The target is a DUF3866 family protein from Promicromonosporaceae, possibly a single domain of it.

Target sequence: MITWRTATVVSHAKAWTGAQELNVKLHTPLPGRPDDPHATVRALAYTQLVGTPHPGDHVLLNVSALARGLGTGGYALVVGLGQDSVAGP

Starting antibody Fv, numbered sequentially along each chain: VH: QVQLVESGPEMRKPGESLKISCKTSGYTSPDYLIAWVRQLPGKGLQWMGIILPEVNLKRYHPSVQGHVTMSTDSSLTTAYLQWSSLKASDTGIYYCARNEFDFESNRETISWGQGTLVTVSS VL: DIQLTQSPDSLAVSLGERATINCKSSQSLFDKYSGRNELAWYQHKSGQPPKLLFFWASNRVSGVSDRFSGSGSGTDFTLTIDNLQAEDVALYYCQHYKNKVGNFGQGTKLEIK

Here is the predicted structure of the unmutated complex.
């Protein structure tokens, strides 16, 4: 099962040749974390796939690994860019 | 240590199909990308595209979009590059590359296959 | 689409001398938010896979000799090889990933004079 969220990019963090770490502010809390409604979490953009999101951009995230604490070491994964709206699951 | 083993050389005629492979062995991580780069005679290197196998996200160079398909097997250990109809201009050497990230140690490594020679001639 | 043009197409340089390879981009590769130029350099020897030398124009990959240097910004970039050695004979390529499309330059063949 895939869990999606939308978020706003706050800042860039560490970078690799083909990946950019981001700090993003979630628009809706992670599953099981209603007490942290606007969490800032770490996200990864594989820039050869989705480009480089910049501060202020809206992003669509796959948060499945982050919510379970598996896979990408606690990162949400950027799967798309959006400029105007928040899309719910 | 990660090793990429590409499938062997292929000879085909124009219009034939082909599927070549790039198998990863050794320690693996979900935090990696597979890129395909080919060397064409007289034209040098061409980046063909990239796939994130964990979630099957892909992006192709526009010049090969619609002509080739990148995919992975269900175990996520083998990446494929596939043509439904080869052209003579597809003759070249095809490299897979794996860019692996260790975000806890802030390290990255890039590993390459040895290349697959694809010859397409009538 | 961003095009990369290398110059020269080939060059021959004596052992111990300096080789200079230029790469010109049709558009700026500078990303103002990251402060980085999205350009890489590769070495490609016959019978071997390509080898990454530099990323972000000037950041040397671990294990690449300090005889190599990358420089430039915006649209104009340079790879310099000092004290040329026989093992440096190869094709050299610049590459970018700006706008989510990876393009290589046409390549530069480096030979020993």
């Amino acid at each position: 099962m895939i869990t999606w969220r939308t978020a706003t990019v706050v800042s860039h963090a560490k970078a690799w040749t083909g990946a950019q770490e981001l700090n993003v502010k979630l628009h809706t809390p992670l599953p099981g974390r209603p007490d942290d409604p606007h969490a800032t979490v770490r996200a990864l953009a594989y820039t050869q796939l989705v480009g480089t999101p910049h501060p202020g951009d809206h992003v669509l995230l796959n948060v499945s690994a982050l919510a379970r604490g598996l896979g990408t070491g606690g990162y949400a994964l950027v799967v798309g860019l959006g400029q105007d709206s928040v899309a719910g699951p | 240590q990660v090793q990429l083993v590409e499938s062997g050389p292929e000879m085909r005629k124009p219009g034939e199909s082909l599927k070549i492979s790039c198998k990863t062995s050794g320690y693996t991580s979900p935090d990696y990308l597979i890129a395909w780069v080919r060397q064409l005679p007289g034209k040098g290197l061409q980046w063909m595209g990239i796939i994130l196998p964990e979630v099957n996200l892909k992006r192709y160079h526009p010049s090969v979009q619609g002509h080739v398909t990148m995919s992975t097997d269900s175990s996520l250990t083998t990446a494929y590059l596939q043509w439904s109809s080869l052209k003579a201009s597809d003759t070249g050497i095809y490299y897979c590359a794996r860019n692996e990230f260790d975000f806890e140690s802030n390290r990255e490594t890039i590993s390459w296959g040895q290349g697959t020679l694809v010859t397409v001639s009538s | 689409d961003i095009q990369l043009t290398q110059s020269p197409d080939s060059l021959a340089v004596s052992l111990g001398e300096r080789a200079t390879i230029n790469c010109k981009s049709s558009q700026s590769l500078f990303d103002k938010y990251s402060g980085r130029n999205e350009l890489a350099w590769y070495q490609h020897k016959s019978g071997q896979p390509p080898k990454l030398l530099f990323f972000w124009a000037s950041n040397r990959v671990s294990g690449v000799s300090d005889r190599f240097s990358g420089s430039g910004s915006g649209t104009d970039f340079t790879l310099t090889i000092d004290n040329l050695q026989a093992e440096d004979v190869a094709l050299y390529y610049c590459q970018h990933y700006k706008n989510k499309v990876g393009n290589f330059g046409q390549g530069t063949k480096l030979e020993i004079k």

Every structure and binding outcome described here is a computational prediction, not a measurement.

Round 1 makes heavy-chain E108A, and predicted binding is weaker. In CDR-H3, the glutamate lies against target W16 and T17 and hydrogen-bonds to both the side chain and backbone of T17. Alanine cannot supply those bonds, which may matter in this design, but the edited complex is too uncertainly modelled to show what takes their place.

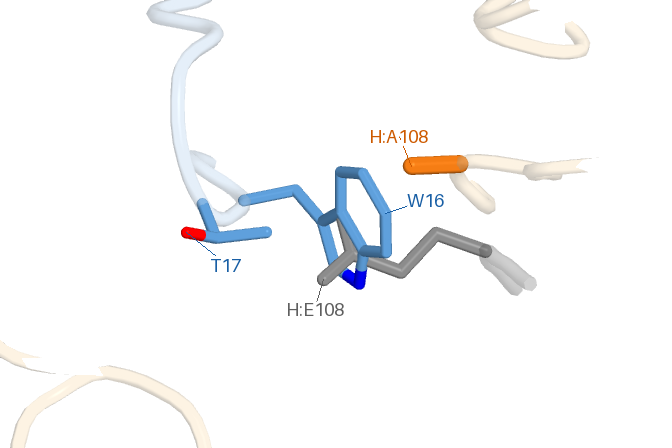
Heavy-chain E108A near target W16 and T17, with the old side chain gray, the new one orange and the target blue. These views use one predicted model apiece and draw its polar contacts as dashes; a bond that most other predictions lack is treated as absent in the text.

Round 2 tries heavy-chain R59Q in CDR-H2, which leaves predicted binding about the same. The arginine touches target L49 and hydrogen-bonds to the backbone of target Q48. Glutamine keeps only the L49 contact, so the bond appears dispensable here. The working design keeps arginine.

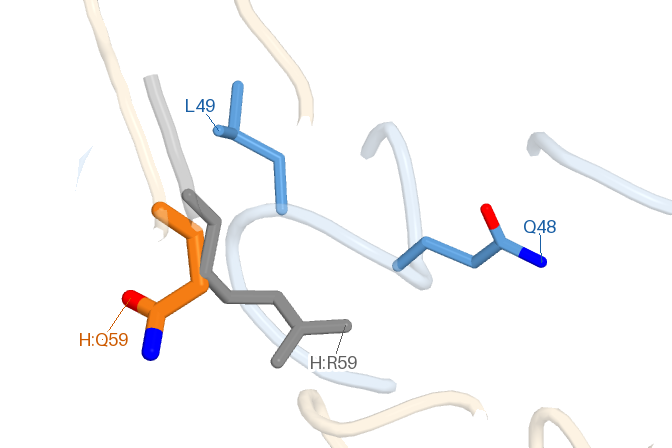
Heavy-chain R59Q with target Q48 and L49.

Round 3 combines heavy-chain F103Y with light-chain D31S, and the pair is predicted to destabilize the complex severely. The CDR-H3 phenylalanine sits among target W16, L44 and Y75, while the CDR-L1 aspartate hydrogen-bonds to target H54. An added hydroxyl could be awkward in those hydrophobic surroundings, and serine may be too short to reach the histidine. With no reliable model of the new arrangement, neither edit can be singled out.

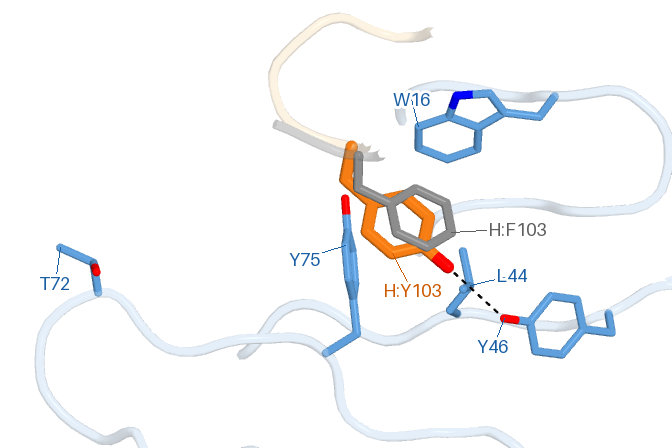
Heavy-chain F103Y among target W16, L44, Y46, T72 and Y75.

In round 4, heavy-chain D31H gives stronger predicted binding. This CDR-H1 position only grazes target Y46, before and after. The contacts change in CDR-H2 instead: heavy-chain E54 takes over from heavy-chain L52 against target L77, and heavy-chain V55 reaches target N62. The benefit may come from this rearrangement or from removing a charge at the rim, but the histidine's own contacts do not explain it. D31H joins the working design.

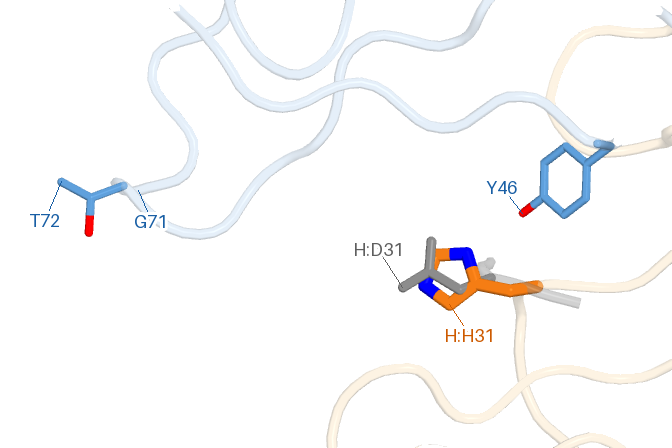
Heavy-chain D31H near target Y46, G71 and T72.

Round 5 brings heavy-chain V55Y, with essentially no change in predicted binding. Valine touches target N62, whereas the tyrosine ring rests against the hydrophobic target L77. Heavy-chain W47 gains a hydrogen bond to target Q48, and heavy-chain L52 regains target L77 but loses target L49, as other contacts also slip. Gains and losses seem to cancel, and the valine stays.

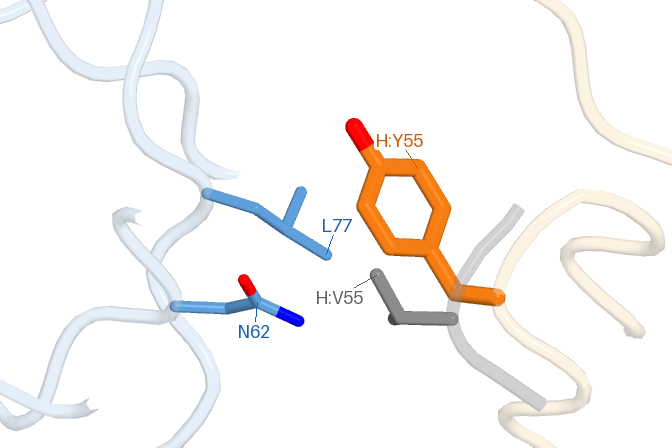
Heavy-chain V55Y with target N62 and L77.

Heavy-chain E108H, in round 6, is predicted to destabilize the complex. Histidine still touches target W16 and T17, but it makes none of the glutamate's hydrogen bonds, which in the working design reach target T17 and G18. Heavy-chain F101 and F103 also lose touch with target G18 and A19, respectively. A plausible reading is that the ring occupies space beside this target loop without offering any bonds in return.

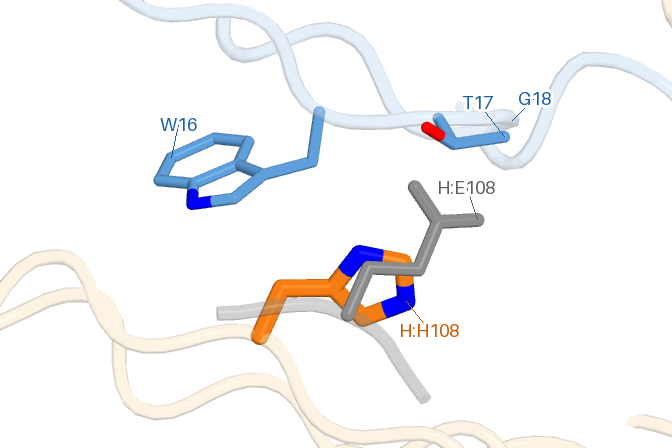
Heavy-chain E108H beside target W16, T17 and G18.

Round 7 introduces light-chain K100I in CDR-L3, and predicted binding becomes weaker. Both side chains contact target L49 and V50, so the contacts leave the result unexplained. Although these neighbors are hydrophobic, a flexible chain with a charged tip may suit the site better than a branched, wholly nonpolar one.

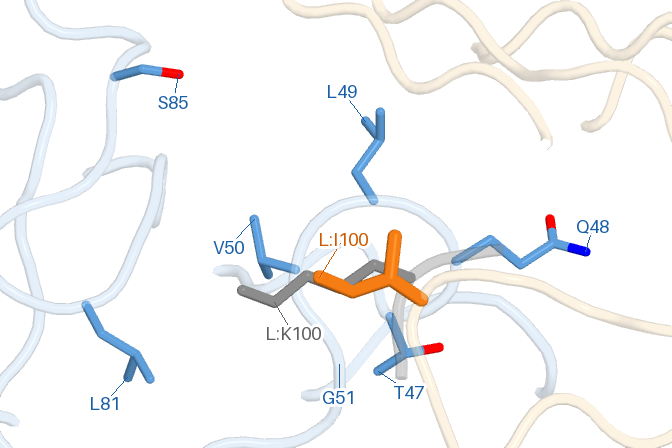
Light-chain K100I near target T47 through G51, L81 and S85.

With heavy-chain I50F in round 8, predicted binding is much weaker. Phenylalanine meets the same target residues as isoleucine, Q48 and L49, at the base of CDR-H2. Nearby, however, heavy-chain L52 loses target L49 and heavy-chain F103 loses target Y46. The larger, rigid ring probably fits poorly and displaces its neighbors, and a new hydrogen bond from heavy-chain W47 to target Q48 does not compensate.

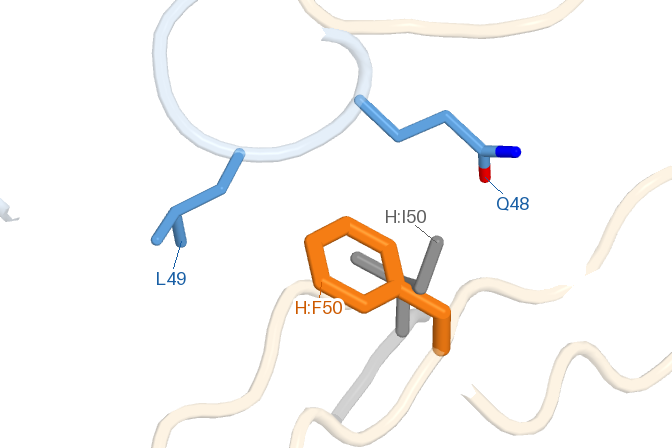
Heavy-chain I50F against target Q48 and L49.

Round 9 tests heavy-chain E54G, which is predicted to destabilize the complex greatly. The glutamate lies against target L77, while glycine makes no lasting contact, and heavy-chain V55 also comes away from target N62. Besides removing a side chain, glycine allows more backbone freedom, so it may loosen the tip of CDR-H2.

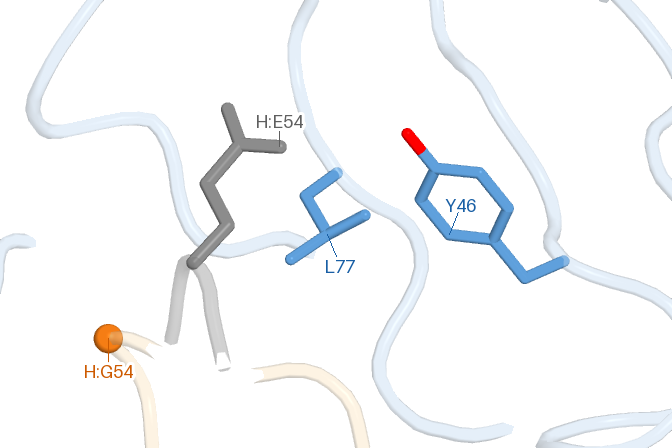
Heavy-chain E54G near target Y46 and L77.

For light-chain Y97N in round 10, predicted binding is weaker. This CDR-L3 position touches target Q48 with either residue, and heavy-chain F103 loses target A19 after the edit. Asparagine offers much less surface than an aromatic ring, so it probably keeps the contact while filling the space less well.

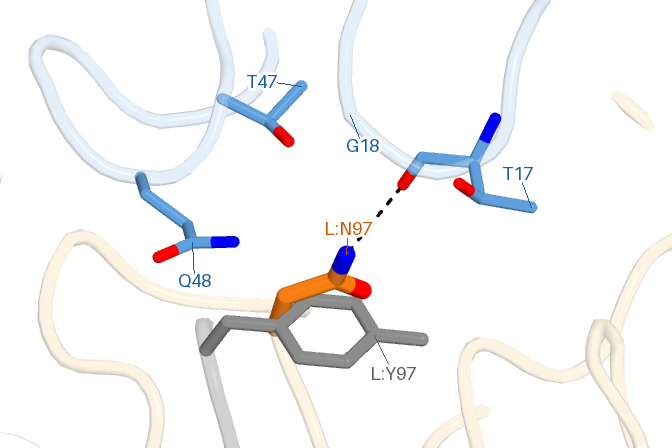
Light-chain Y97N with target T17, G18, T47 and Q48.

Round 11 pairs heavy-chain V55Y with light-chain K98S, and together they are predicted to stabilize the complex. The tyrosine again trades target N62 for L77, heavy-chain W47 hydrogen-bonds to target Q48, and heavy-chain L52 returns to target L77. In CDR-L3, the lysine has no persistent partner, whereas serine brushes target T47, G51 and T52. Since V55Y alone makes little difference to the same design, K98S appears to supply the gain, at least alongside the tyrosine. A small polar residue may let the loop settle closer. Both edits enter the working design.

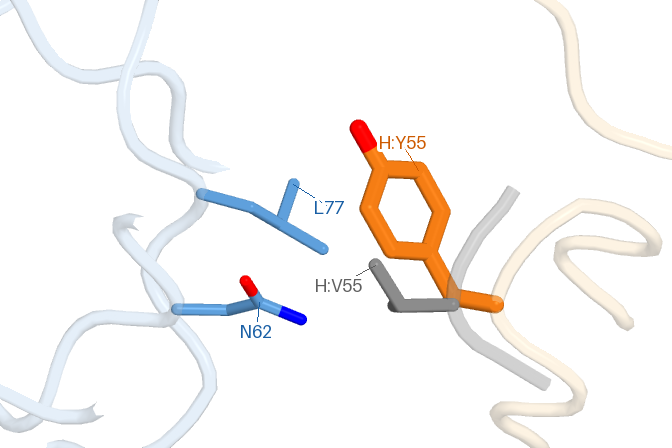
Heavy-chain V55Y beside target N62 and L77.

In round 12, heavy-chain L52M and D102E make predicted binding far weaker. The CDR-H2 leucine spans target Y46, L49 and L77, and methionine keeps Y46 and L77 but misses L49. In CDR-H3, the aspartate's faint contact with target W16 disappears with glutamate. Losing the branched leucine shape or lengthening the acidic side chain could be responsible, and this round cannot separate the two.

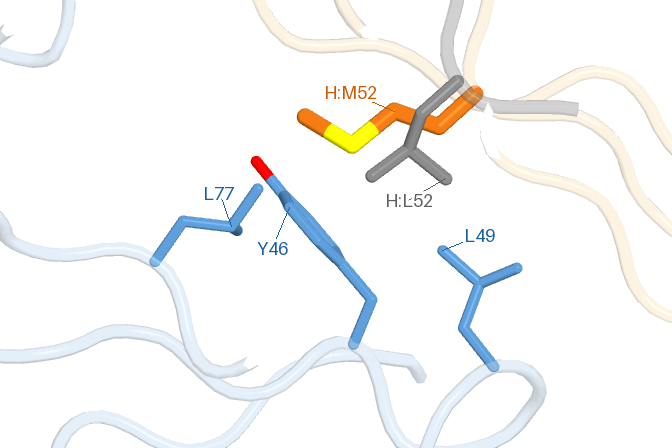
Heavy-chain L52M with target Y46, L49 and L77.

Round 13 applies heavy-chain E108A to the current working design, and predicted binding is stronger. Alanine touches only target W16, giving up the hydrogen bonds to target T17, and a salt bridge between heavy-chain E104 and target R42 is also lost. In exchange, the heavy-chain D102 backbone hydrogen-bonds to target W16, heavy-chain F101 reaches target G18, and light-chain W56 meets target T17. The small side chain seems to let its neighbors close around the target loop. The same edit is unfavorable in round 1, so its value evidently depends on the edits adopted since. E108A is carried forward.

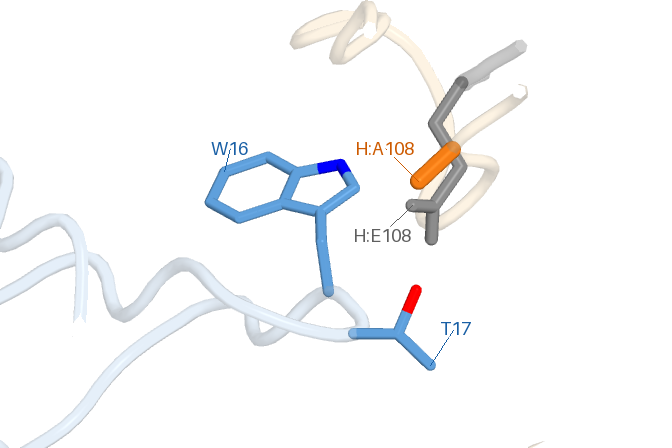
Heavy-chain E108A next to target W16 and T17.

Heavy-chain Y55I, in round 14, leads to weaker predicted binding. Isoleucine retains target L77 and adds target N62, but the rest of CDR-H2 shifts. Heavy-chain L52 loses target L77, heavy-chain L57 moves from target V86 to V79, and heavy-chain R59 loses a salt bridge with target D84. Tyrosine may support the loop's arrangement in this design, even though it shows no advantage over valine in round 5.

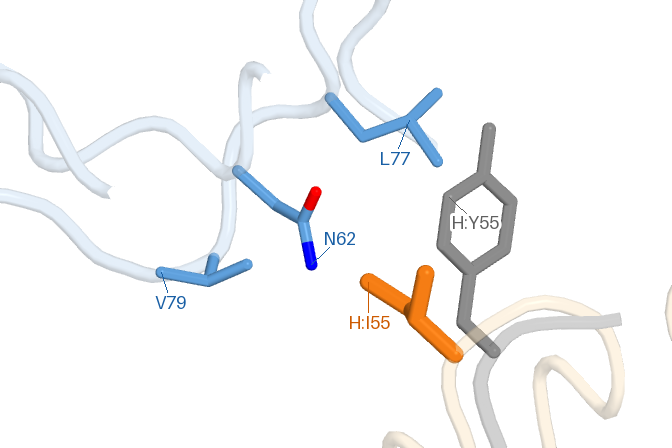
Heavy-chain Y55I near target N62, L77 and V79.

Round 15 makes heavy-chain I50P, an edit predicted to destabilize the complex. Proline still touches target Q48 and L49, yet heavy-chain W47 loses its hydrogen bond to target Q48, and the backbones of light-chain Y97 and K100 lose theirs to target T47. Proline restricts the backbone and lacks an amide hydrogen, which may distort the strand. Together with round 8, this suggests the site needs a particular shape as well as a hydrophobic residue.

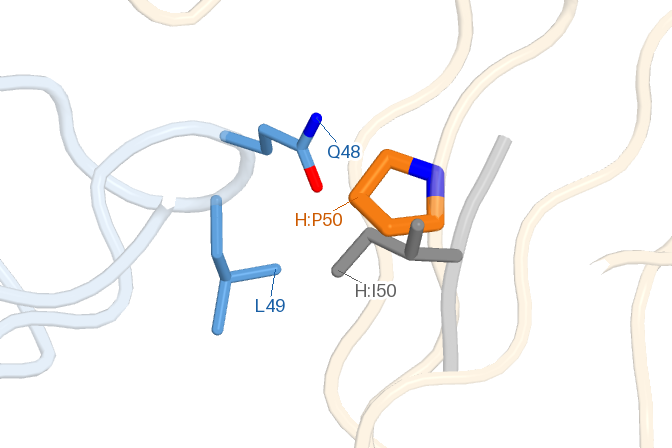
Heavy-chain I50P against target Q48 and L49.

After heavy-chain A108L in round 16, predicted binding is weaker. Leucine touches target T17 rather than W16, and light-chain W56 loses its own contact with T17, although heavy-chain N106 gains a hydrogen bond to target W16. Like histidine, leucine seems to bring bulk without the glutamate's hydrogen bonds, crowding a space that alanine leaves to its neighbors.

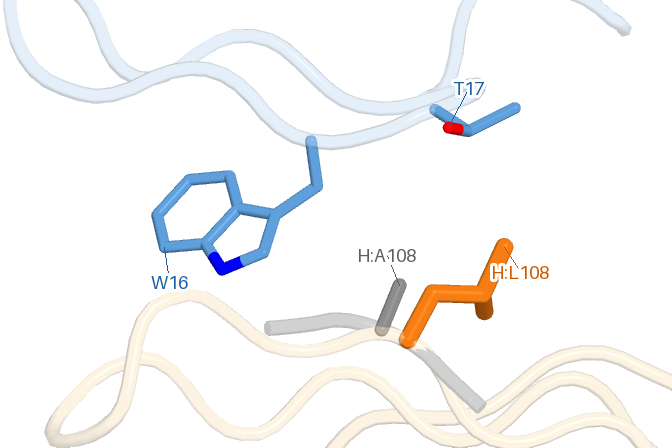
Heavy-chain A108L beside target W16 and T17.

Round 17 introduces light-chain V101P, which is predicted to destabilize the complex. The valine only skims target Q48, and proline has no stable contact. The larger losses are elsewhere in CDR-L3: light-chain Y97 leaves target Q48, and light-chain K100 loses both its contact with target D84 and its backbone hydrogen bond to target T47. Proline probably reshapes the loop that positions these residues.

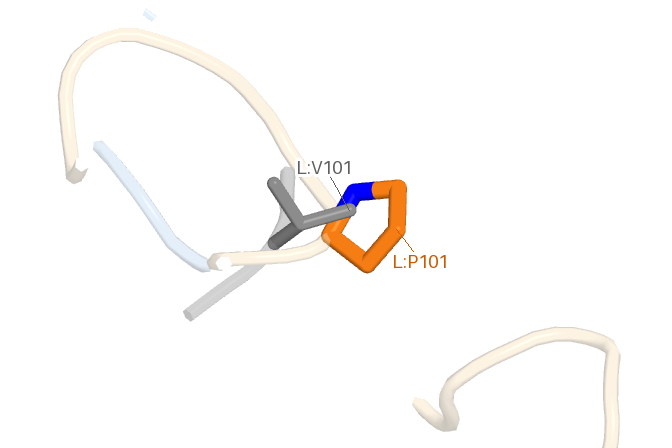
Light-chain V101P, with no target residue close enough to be drawn.

The best design overall is the one from round 13, carrying heavy-chain D31H, V55Y and E108A and light-chain K98S. Its predicted binding is much stronger than that of the starting antibody, and its interface is modelled with confidence.

Final sequence: VH: QVQLVESGPEMRKPGESLKISCKTSGYTSPHYLIAWVRQLPGKGLQWMGIILPEYNLKRYHPSVQGHVTMSTDSSLTTAYLQWSSLKASDTGIYYCARNEFDFESNRATISWGQGTLVTVSS VL: DIQLTQSPDSLAVSLGERATINCKSSQSLFDKYSGRNELAWYQHKSGQPPKLLFFWASNRVSGVSDRFSGSGSGTDFTLTIDNLQAEDVALYYCQHYSNKVGNFGQGTKLEIK

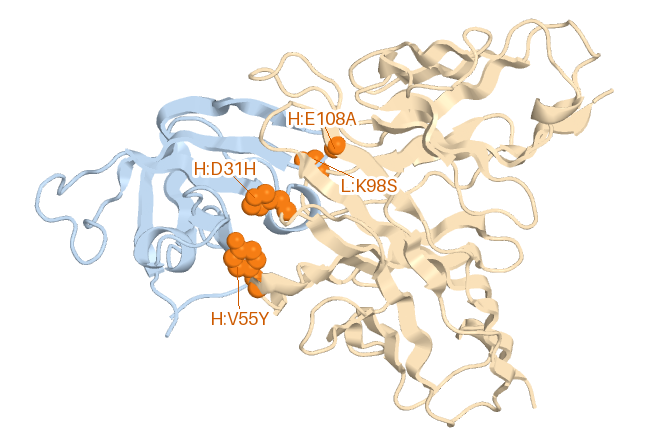
The whole final complex, with the target pale blue, the binder pale orange and side chains that differ from the start as orange spheres.

The predictions favor aromatic residues around target W16 and T17, supplied by heavy-chain F101 and F103 and light-chain W56, along with hydrogen bonds from the CDR-H3 backbone. Beside them, alanine is preferred at heavy-chain 108 once the other adopted edits are present, while histidine and leucine fare poorly.

Across target Y46, Q48, L49 and L77, the favored design uses branched aliphatic residues at heavy-chain 50 and 52 and tyrosine at 55. Along target T47 to T52, it uses an aromatic ring at light-chain 97, a small polar residue at 98 and lysine at 100, which forms a salt bridge with target D84 in the final model. Light-chain D31 hydrogen-bonds to target H54, though its contribution is never tested alone. At the rim, histidine is preferred to aspartate at heavy-chain 31.

The predictions argue against phenylalanine or proline at heavy-chain 50, glycine at heavy-chain 54 and proline at light-chain 101. Each disturbs contacts made by other residues, so this target appears to reward side chains that fit their own site while keeping the surrounding loops in place.